# Side-chain swaps in a nanobody directed at a Vibrio STAS/SEC14 protein

The target is a STAS/SEC14 domain-containing protein from Vibrio, and the sequence shown may represent a single domain. The site spans strands and a helical stretch near the C-terminus.

Target sequence: MITHGITIGLERTDNEVFVSIKAIGKLTHDDYKRLVPMLDSVLEKVEDPKVRVLFDATDFQGWELRAAWDDLKIGISHGSVFDKVALLGSHKWQDVAAKVSNWFMNGEVRSFHEQDEALKWLLS

Starting nanobody (VHH) sequence: QLQLVESGGGLVQAGGSMRLSCAASRNIDGFRVGWHRQAPGKQRELVAKITGTTISYADSVKGRFTISRDNTKNTVYLQMNSLKVEDTAVYYCAARELLGETVYWGQGTQVTVSS

Predicted starting complex, target first:
């Protein structure tokens, strides 16, 4: 049980990789420095997959060092093959959603308020 | 919470066909869904699963069984053809949200294949 930070989960089929990234609490500069290495580690042994992401910000409470988070870019060590990115959050986080959408260089990014609809889209 | 109810089981002669249905209490478009079976004295085994557009089958049923889903009815089907006595089992529907940990199970439906 953590009060802040980022957790990453992975699930795969033969054809796609599904990644959950959950942001919890007020994210620190240490959380910022760990995100890309953690994601790269999770995807290390997966070759050129279609990557579909659930970015779950439902427990997200803000940022430390906002400027660094504004400039974050996410890639995969073996290529950037993001297919779909679902941003899951509350009604008050639209500017956060715009910021997070800029982290992903490829693929379609959509915002959702309901987990069921985000997951439906990721599987479509 | 999600409730799953299987139906369509019963007695069938070897070589026959049967279709099982798994009705979900709510939308399952964001779930992976599978059919498992448990024969007497055996452990429960995966028979078929569907995740989005990706389908897989146990080797023992490939070419004979077909899994499909109708999202307008929140229902997943298992079409079983060329049935063998070895297919006799209780068949269970199972579902889990994509990226989730909780597996929801139905109560099971008996399929008995007579020679």
């Amino acid at each position: 049980m953590i009060t802040h930070g980022i957790t990453i989960g992975l699930e795969r089929t033969d054809n796609e990789v599904f990644v959950s990234i959950k942001a919890i609490g007020k994210l620190t500069h240490d959380d910022y420095k760990r995100l890309v290495p953690m994601l790269d580690s999770v995807l290390e042994k997966v070759e050129d997959p279609k990557v579909r992401v659930l970015f779950d910000a439902t427990d997200f409470q803000g940022w430390e060092l906002r400027a660094a988070w504004d400039d974050l870019k996410i890639g995969i060590s073996h290529g950037s093959v993001f297919d779909k990115v679902a941003l899951l959050g509350s009604h008050k986080w639209q500017d956060v959603a715009a910021k997070v959408s800029n982290w992903f260089m490829n693929g379609e990014v959509r915002s959702f308020h309901e987990q069921d609809e985000a997951l439906k889209w990721l599987l479509s | 919470q999600l409730q799953l109810v299987e139906s369509g089981g019963g007695l069938v002669q070897a070589g026959g066909s049967m279709r099982l249905s798994c009705a979900a209490s709510r939308n399952i478009d964001g779930f992976r869904v599978g059919w498992h079976r448990q024969a007497p004295g055996k452990q429960r085994e995966l028979v078929a699963k569907i995740t989005g557009t990706t389908i897989s089958y146990a080797d023992s049923v490939k070419g004979r069984f077909t899994i499909s889903r109708d999202n307008t009815k929140n229902t997943v089907y298992l079409q079983m053809n060329s049935l063998k006595v070895e297919d006799t089992a209780v068949y269970y529907c199972a579902a889990r949200e994509l990226l989730g940990e909780t597996v929801y199970w139905g109560q099971g439906t008996q399929v008995t294949v007579s020679s």

All structures and effects described here are computed predictions of the interface, not measurements. Numbering is sequential along each chain and follows no antibody scheme. Every swap is in the binder, and each variant is built on and compared with the baseline, the best design so far.

## 1. p.Arg32Asn and p.Leu99Ile

Per the model, p.Arg32Asn with p.Leu99Ile probably impairs recognition of the target severely. In the baseline, CDR1 Arg32 forms a salt bridge with target Glu11. CDR3 Leu99 makes a backbone hydrogen bond to that glutamate and rests against target Phe18, Val19, Ser20 and Leu54. The variant cannot be placed reliably, so the lost charge and the altered branching are both possible causes. The starting design remains the baseline.

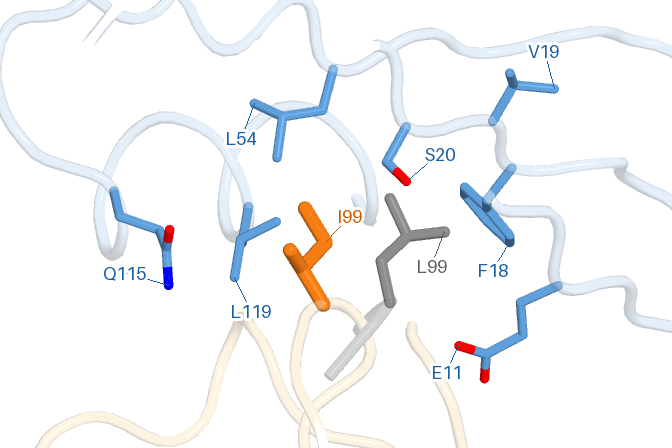
p.Leu99Ile is overlaid on the baseline pose near target Glu11, Phe18 and Leu54, with the old side chain gray, the new one orange and target residues blue. Dashes in these pictures mark polar contacts in a single prediction; the discussion ignores those that don't recur across predictions.

## 2. p.Thr51Leu and p.Glu97Lys

Combining p.Thr51Leu and p.Glu97Lys yields a binder predicted to grip the target far more firmly than the baseline. CDR3 Glu97 sits near the like charge of target Asp116, whereas lysine forms a salt bridge there, retaining a hydrogen bond to target Gln115 and contact with Leu119. In CDR2, residue 51 shifts from target Thr13 to the hydrophobic Leu123. Charge matching and nonpolar packing may both contribute, and both swaps are carried forward.

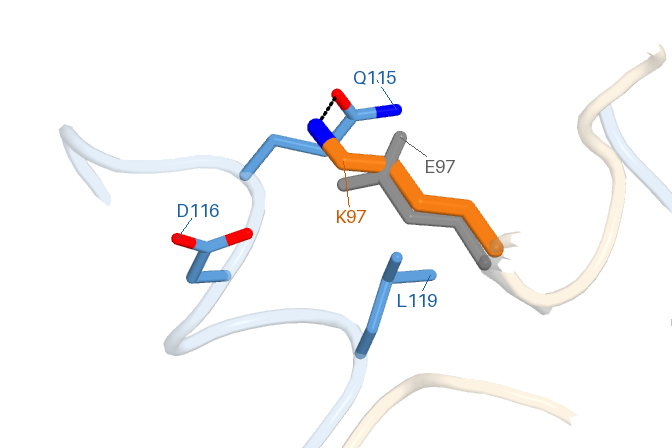
p.Glu97Lys is shown with target Gln115, Asp116 and Leu119.

## 3. p.Arg26His and p.Leu99Glu

Predicted affinity with p.Arg26His and p.Leu99Glu shows a steep decline from the baseline, which is retained. No dependable binding mode emerges. Mostly neutral histidine is a poor substitute for CDR1 Arg26 in its salt bridge with target Asp116, and glutamate at binder position 99 would probably bury a charge against target Phe18 and Leu54.

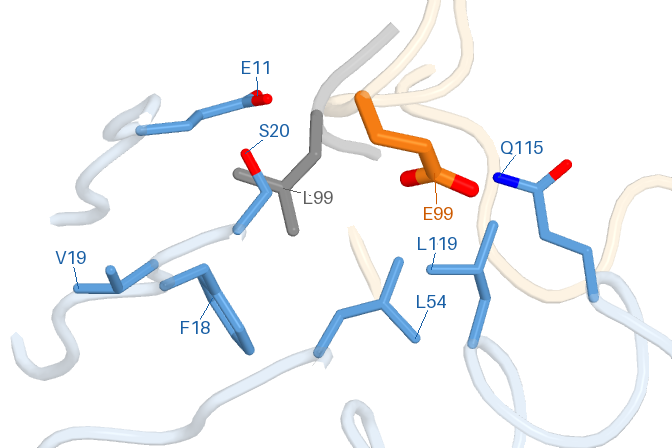
p.Leu99Glu is overlaid on the baseline pose beside target Phe18, Ser20 and Leu54.

## 4. p.Leu98Ile and p.Leu99Asn

The binder with p.Leu98Ile and p.Leu99Asn is expected to bind much less avidly than the baseline. Binder Leu98 lies against target Glu11, Phe18, Leu119 and Leu123, spanning strand and helix. The variant's placement is uncertain, but reshaping this residue while making its neighbor polar plausibly disrupts the loop's hydrophobic fit. Neither swap is kept.

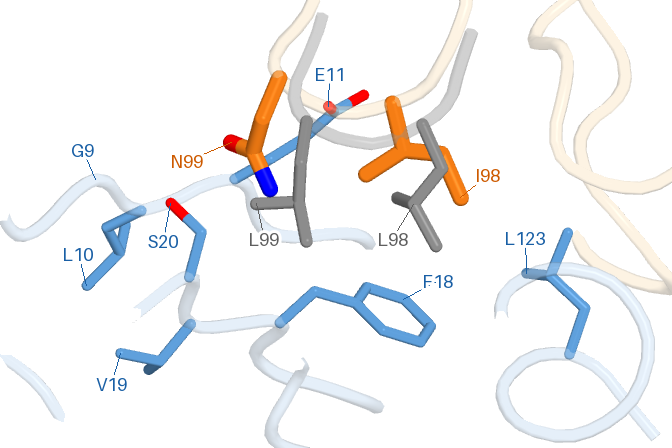
p.Leu98Ile and p.Leu99Asn are overlaid on the baseline pose near target Glu11, Phe18 and Leu123.

## 5. p.Arg32Lys and p.Arg96Asn

According to the model, p.Arg32Lys with p.Arg96Asn probably weakens recognition. Both binder arginines form salt bridges with target Glu11. Lys32 preserves its bridge, but Asn96 in CDR3 finds no lasting partner. Binder Leu98 also loses contact with target Glu11, while binder Leu51 gains contact with target Thr13. Losing Arg96 seems the likelier cause, although it is not tested alone. The baseline stands.

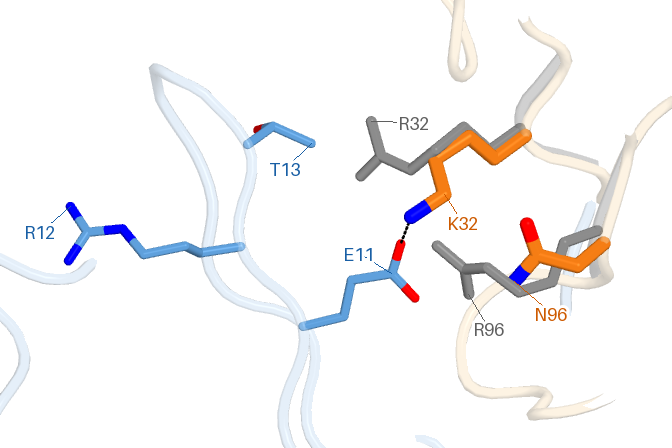
p.Arg32Lys and p.Arg96Asn are shown with target Glu11, Arg12 and Thr13.

## 6. p.Arg96Tyr and p.Leu99Val

Pairing p.Arg96Tyr with p.Leu99Val gives a much looser predicted grip, and neither swap is retained. The complex is too uncertain for its contacts to be read. Tyrosine cannot reproduce the salt bridge to target Glu11, and the shorter valine may underfill the space beside target Phe18 and Leu54.

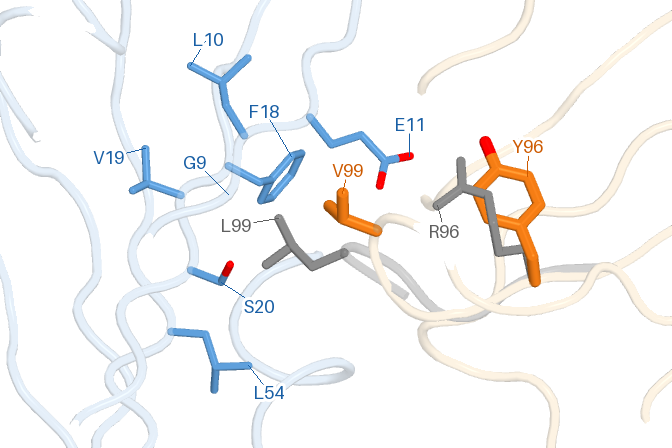
p.Arg96Tyr and p.Leu99Val are overlaid on the baseline pose near target Glu11, Phe18 and Leu54.

## 7. p.Asp29Glu and p.Leu99Phe

Computed affinity with p.Asp29Glu and p.Leu99Phe improves on the baseline. CDR1 Glu29 keeps the aspartate's packing and salt bridge with target Lys120. Binder Phe99 preserves the backbone hydrogen bond and most of the leucine's packing, giving up target Leu10 but now leaning on Glu11 and Leu119. The larger ring may fill the space between strands and helix more fully, though its effect is not isolated. Both swaps enter the baseline.

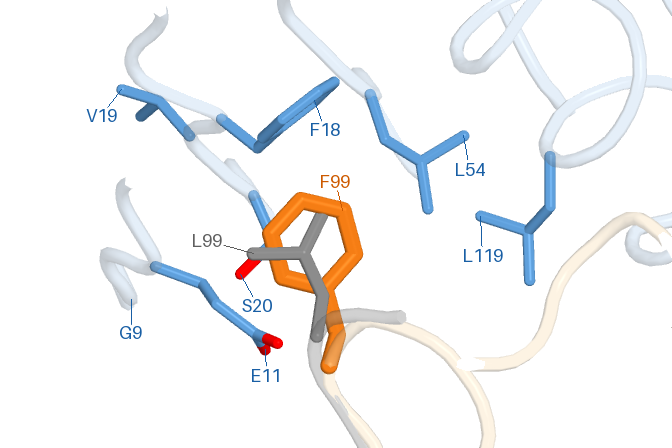
p.Leu99Phe is shown among target Glu11, Phe18, Leu54 and Leu119.

## 8. p.Arg96His and p.Lys97Phe

With p.Arg96His and p.Lys97Phe, the binder is predicted to bind far less avidly, and the baseline is unchanged. The swaps remove the CDR3 charges that pair with target Glu11 and Asp116. No trustworthy arrangement results, suggesting that rings cannot stand in for these salt bridges.

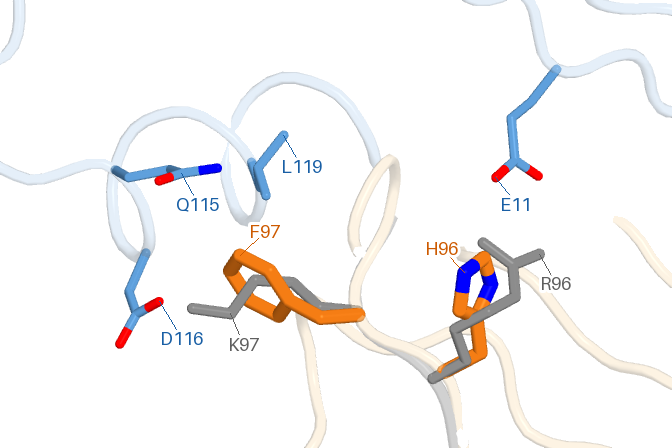
p.Arg96His and p.Lys97Phe are shown with target Glu11, Gln115, Asp116 and Leu119.

## 9. p.Glu29Leu and p.Phe99Tyr

Per the model, p.Glu29Leu with p.Phe99Tyr probably impairs recognition greatly. The binder's position is unresolved, so any explanation is tentative. Leucine forfeits the salt bridge to target Lys120, and tyrosine may push a hydroxyl into largely nonpolar surroundings near target Leu54 and Leu119. Both swaps are dropped.

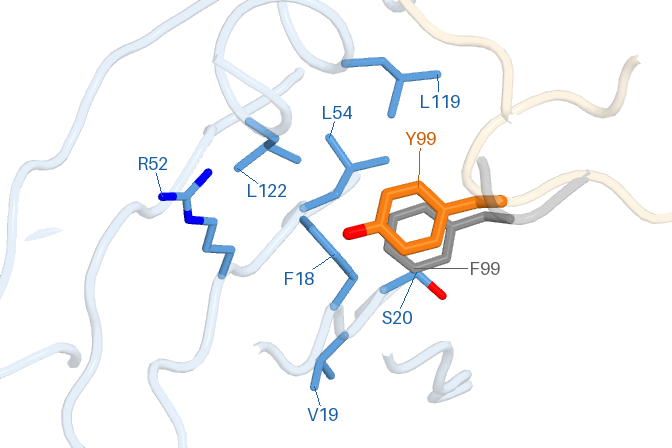
p.Phe99Tyr is overlaid on the baseline pose among target Phe18, Arg52, Leu54 and Leu119.

## 10. p.Gly30Lys and p.Arg96Leu

Introducing p.Gly30Lys and p.Arg96Leu yields a binder modelled to hold the target much less firmly. In the baseline, CDR1 Gly30 only grazes target Leu119, Lys120 and Leu123. The variant has no well-defined placement, but its new lysine could be repelled by target Lys120, and leucine cannot pair with target Glu11. The baseline is kept.

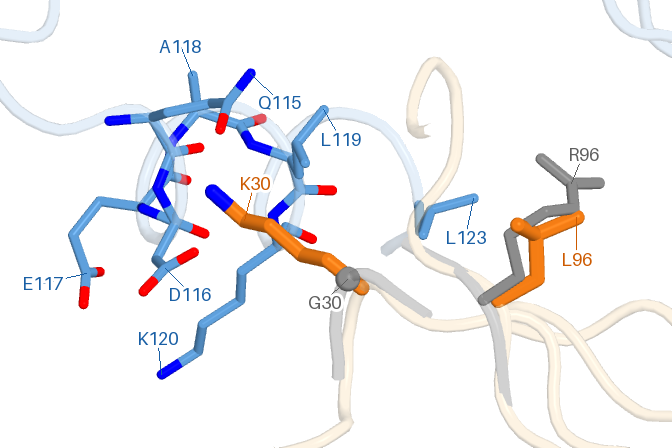
p.Gly30Lys and p.Arg96Leu are overlaid on the baseline pose with target Asp116, Leu119, Lys120 and Leu123.

## 11. p.Gly30Val and p.Thr54Arg

Predicted affinity with p.Gly30Val and p.Thr54Arg rises above the baseline. Binder Val30 settles against target Leu119, Lys120 and Leu123, which glycine scarcely reaches. Where CDR2 Thr54 touches only target Thr13, arginine extends to Glu16, Phe18 and Leu123 as well, forming a salt bridge with Glu16 and a hydrogen bond to the Leu123 backbone.

Together these gains appear to outweigh the arginine's proximity to target Arg52 and the loss of the salt bridge between binder Glu29 and target Lys120. Both swaps are carried forward.

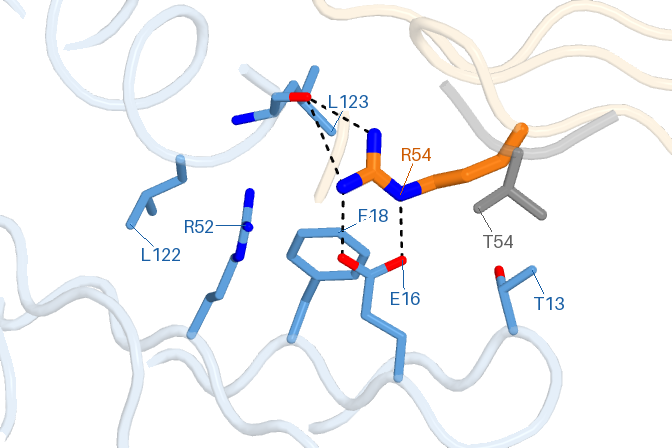
p.Thr54Arg is shown with target Thr13, Glu16, Phe18, Arg52 and Leu123.

## 12. p.Glu29Lys and p.Arg96Tyr

The binder carrying p.Glu29Lys and p.Arg96Tyr is expected to bind far less avidly than the baseline. No reliable complex is obtained. Electrostatics offers a possible reason, since lysine would face target Lys120 and tyrosine removes a positive partner of target Glu11. Neither swap is adopted.

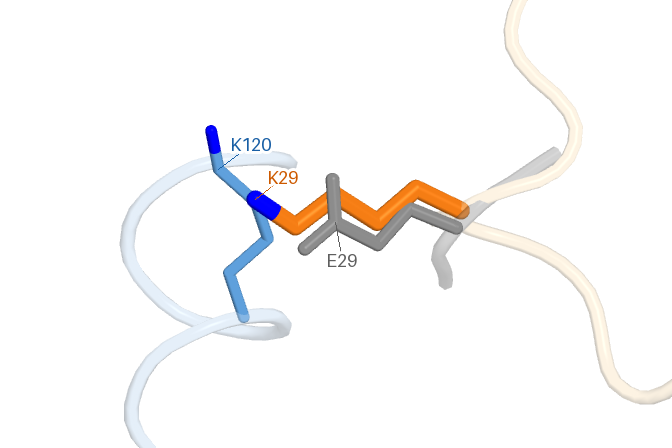
p.Glu29Lys is overlaid on the baseline pose next to target Lys120.

## 13. p.Arg32Glu and p.Phe99Leu

In the model, p.Arg32Glu with p.Phe99Leu probably leaves recognition essentially intact. Binder Glu32 replaces a salt bridge to target Glu11 with a like-charge approach, and binder Leu99 keeps the ring's contacts except target Leu119. Binder Arg54 and Leu98 lose their packing against target Phe18 and Glu11, respectively. These losses do not explain the neutral result, which suggests that Arg32 is dispensable here and that leucine remains adequate at position 99. The baseline stays in place.

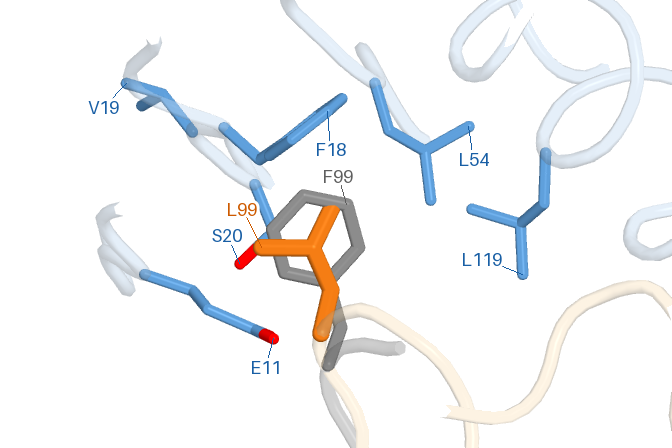
p.Phe99Leu is shown among target Glu11, Phe18, Leu54 and Leu119.

## 14. p.Arg54Leu and p.Lys97Ile

Together, p.Arg54Leu and p.Lys97Ile loosen the predicted grip, and neither is kept. Leucine at binder position 54 still touches target Thr13, Glu16 and Phe18, but loses the salt bridge and the hold on target Leu123. Binder Ile97 retains target Leu119 without the polar links to Gln115 and Asp116. Packing alone apparently does not compensate at one or both positions.

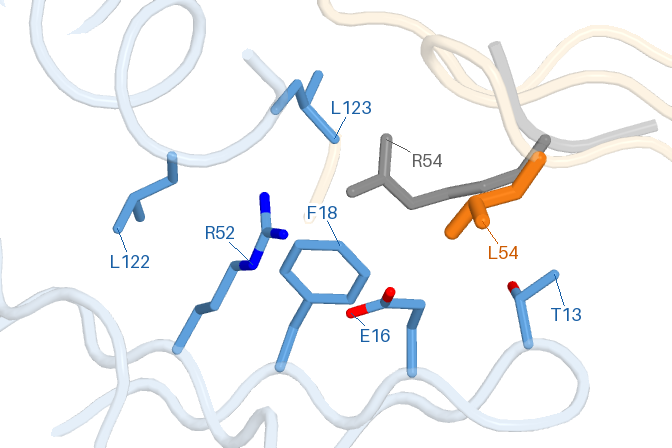
p.Arg54Leu is shown with target Thr13, Glu16, Phe18 and Leu123.

## 15. p.Val30Ile and p.Arg96Glu

Computed affinity with p.Val30Ile and p.Arg96Glu falls below the baseline. Binder Ile30 adds contact with target Asp116, and binder Phe99 gains packing against target Glu11, but Glu96 in the binder has no stable partner. Loss of the arginine's salt bridge to target Glu11 plausibly outweighs the added packing. The baseline is retained.

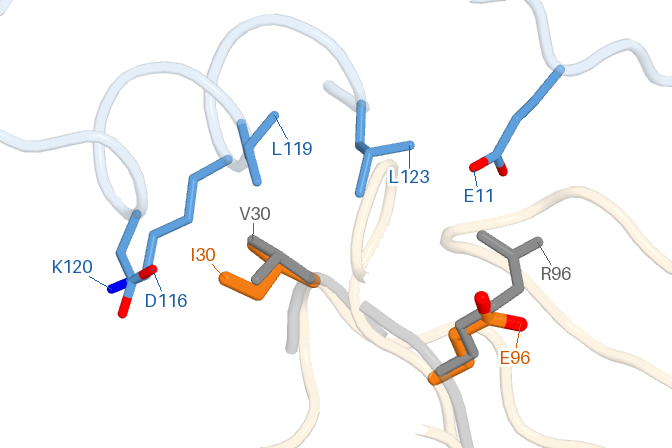
p.Val30Ile and p.Arg96Glu are shown with target Glu11, Asp116, Leu119 and Lys120.

## 16. p.Glu29Asp and p.Lys97Leu

With p.Glu29Asp and p.Lys97Leu, the binder is predicted to bind less avidly than the baseline. Binder Glu29 rests on target Lys120, whereas the shorter aspartate merely brushes it and Leu123. Binder Leu97 keeps only target Leu119, losing the hydrogen bond to Gln115 and the salt bridge to Asp116. The parallel with variant 14 implicates the missing lysine, though position 29 may contribute. Both swaps are set aside.

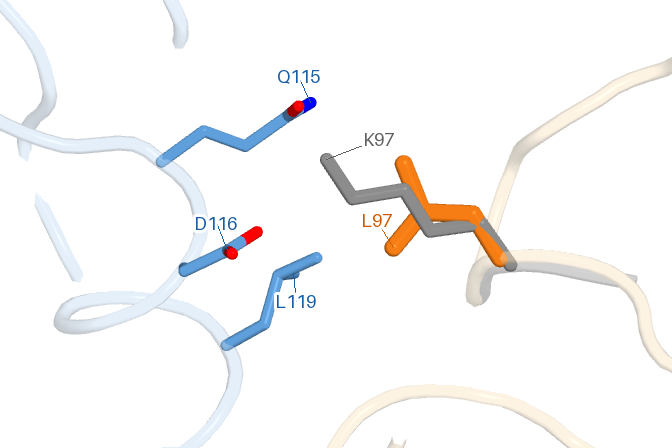
p.Lys97Leu is shown with target Gln115, Asp116 and Leu119.

## 17. p.Leu98Glu and p.Gly100Asp

Per the model, p.Leu98Glu with p.Gly100Asp probably impairs recognition sharply. Binder Glu98 gives up the leucine's contacts with target Phe18, Leu119 and Leu123 and lies against the like-charged Glu11. Binder Gly100 hardly reaches that glutamate, and aspartate makes no persistent contact. Binder Arg32 loses its salt bridge, although binder Glu29 regains its own and Phe99 adds packing against target Glu11. Lost hydrophobic contact and charge repulsion are both plausible causes. The baseline is unchanged.

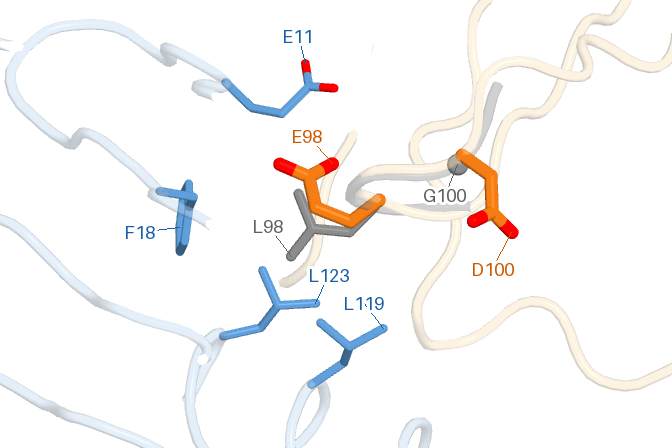
p.Leu98Glu and p.Gly100Asp are shown with target Glu11, Phe18, Leu119 and Leu123.

## Final design and preferences of the site

Variant 11 is the best design overall and is predicted to bind far better than the start, with a confidently modelled interface. It carries p.Asp29Glu, p.Gly30Val, p.Thr51Leu, p.Thr54Arg, p.Glu97Lys and p.Leu99Phe.

Final sequence: QLQLVESGGGLVQAGGSMRLSCAASRNIEVFRVGWHRQAPGKQRELVAKILGTRISYADSVKGRFTISRDNTKNTVYLQMNSLKVEDTAVYYCAARKLFGETVYWGQGTQVTVSS

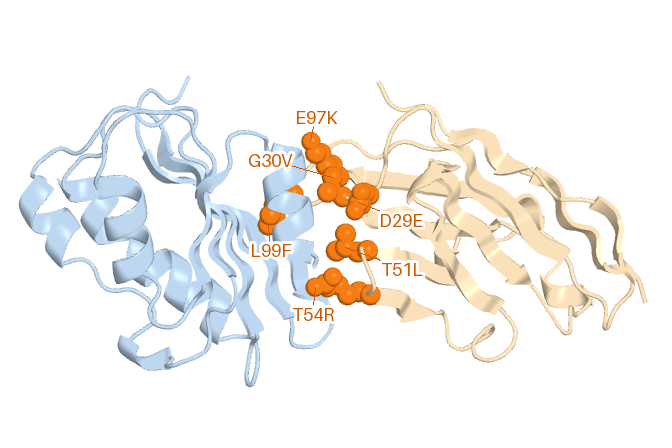
The final complex is shown with the target pale blue, the binder pale orange and side chains that differ from the start as orange spheres.

Because every variant combines swaps, preferences at individual positions are inferences. The predictions favor a hydrophobic center, with leucine at binder position 98 and phenylalanine or leucine at 99 covering the surface around target Phe18, Leu54 and Leu119. Binder Val30 and Leu51 extend this cover along the helix to target Leu123.

Around that center, the predictions favor long, positive side chains facing the target's acidic residues: binder Arg96 with target Glu11, binder Lys97 with target Asp116, and binder Arg54 with target Glu16. Binder Arg26 also pairs with target Asp116, and glutamate appears suitable at position 29, beside target Lys120. Modelled salt bridges need not matter equally, since every variant lacking Arg96 fares worse, whereas one that reverses the charge of Arg32 holds level.

The predictions disfavor acidic residues across binder positions 96 to 99, nonpolar replacements for Lys97, and lysine at 29 or 30, near target Lys120. At position 99, polar side chains, including tyrosine, and the beta-branched valine and isoleucine occur only in variants with much weaker predicted binding.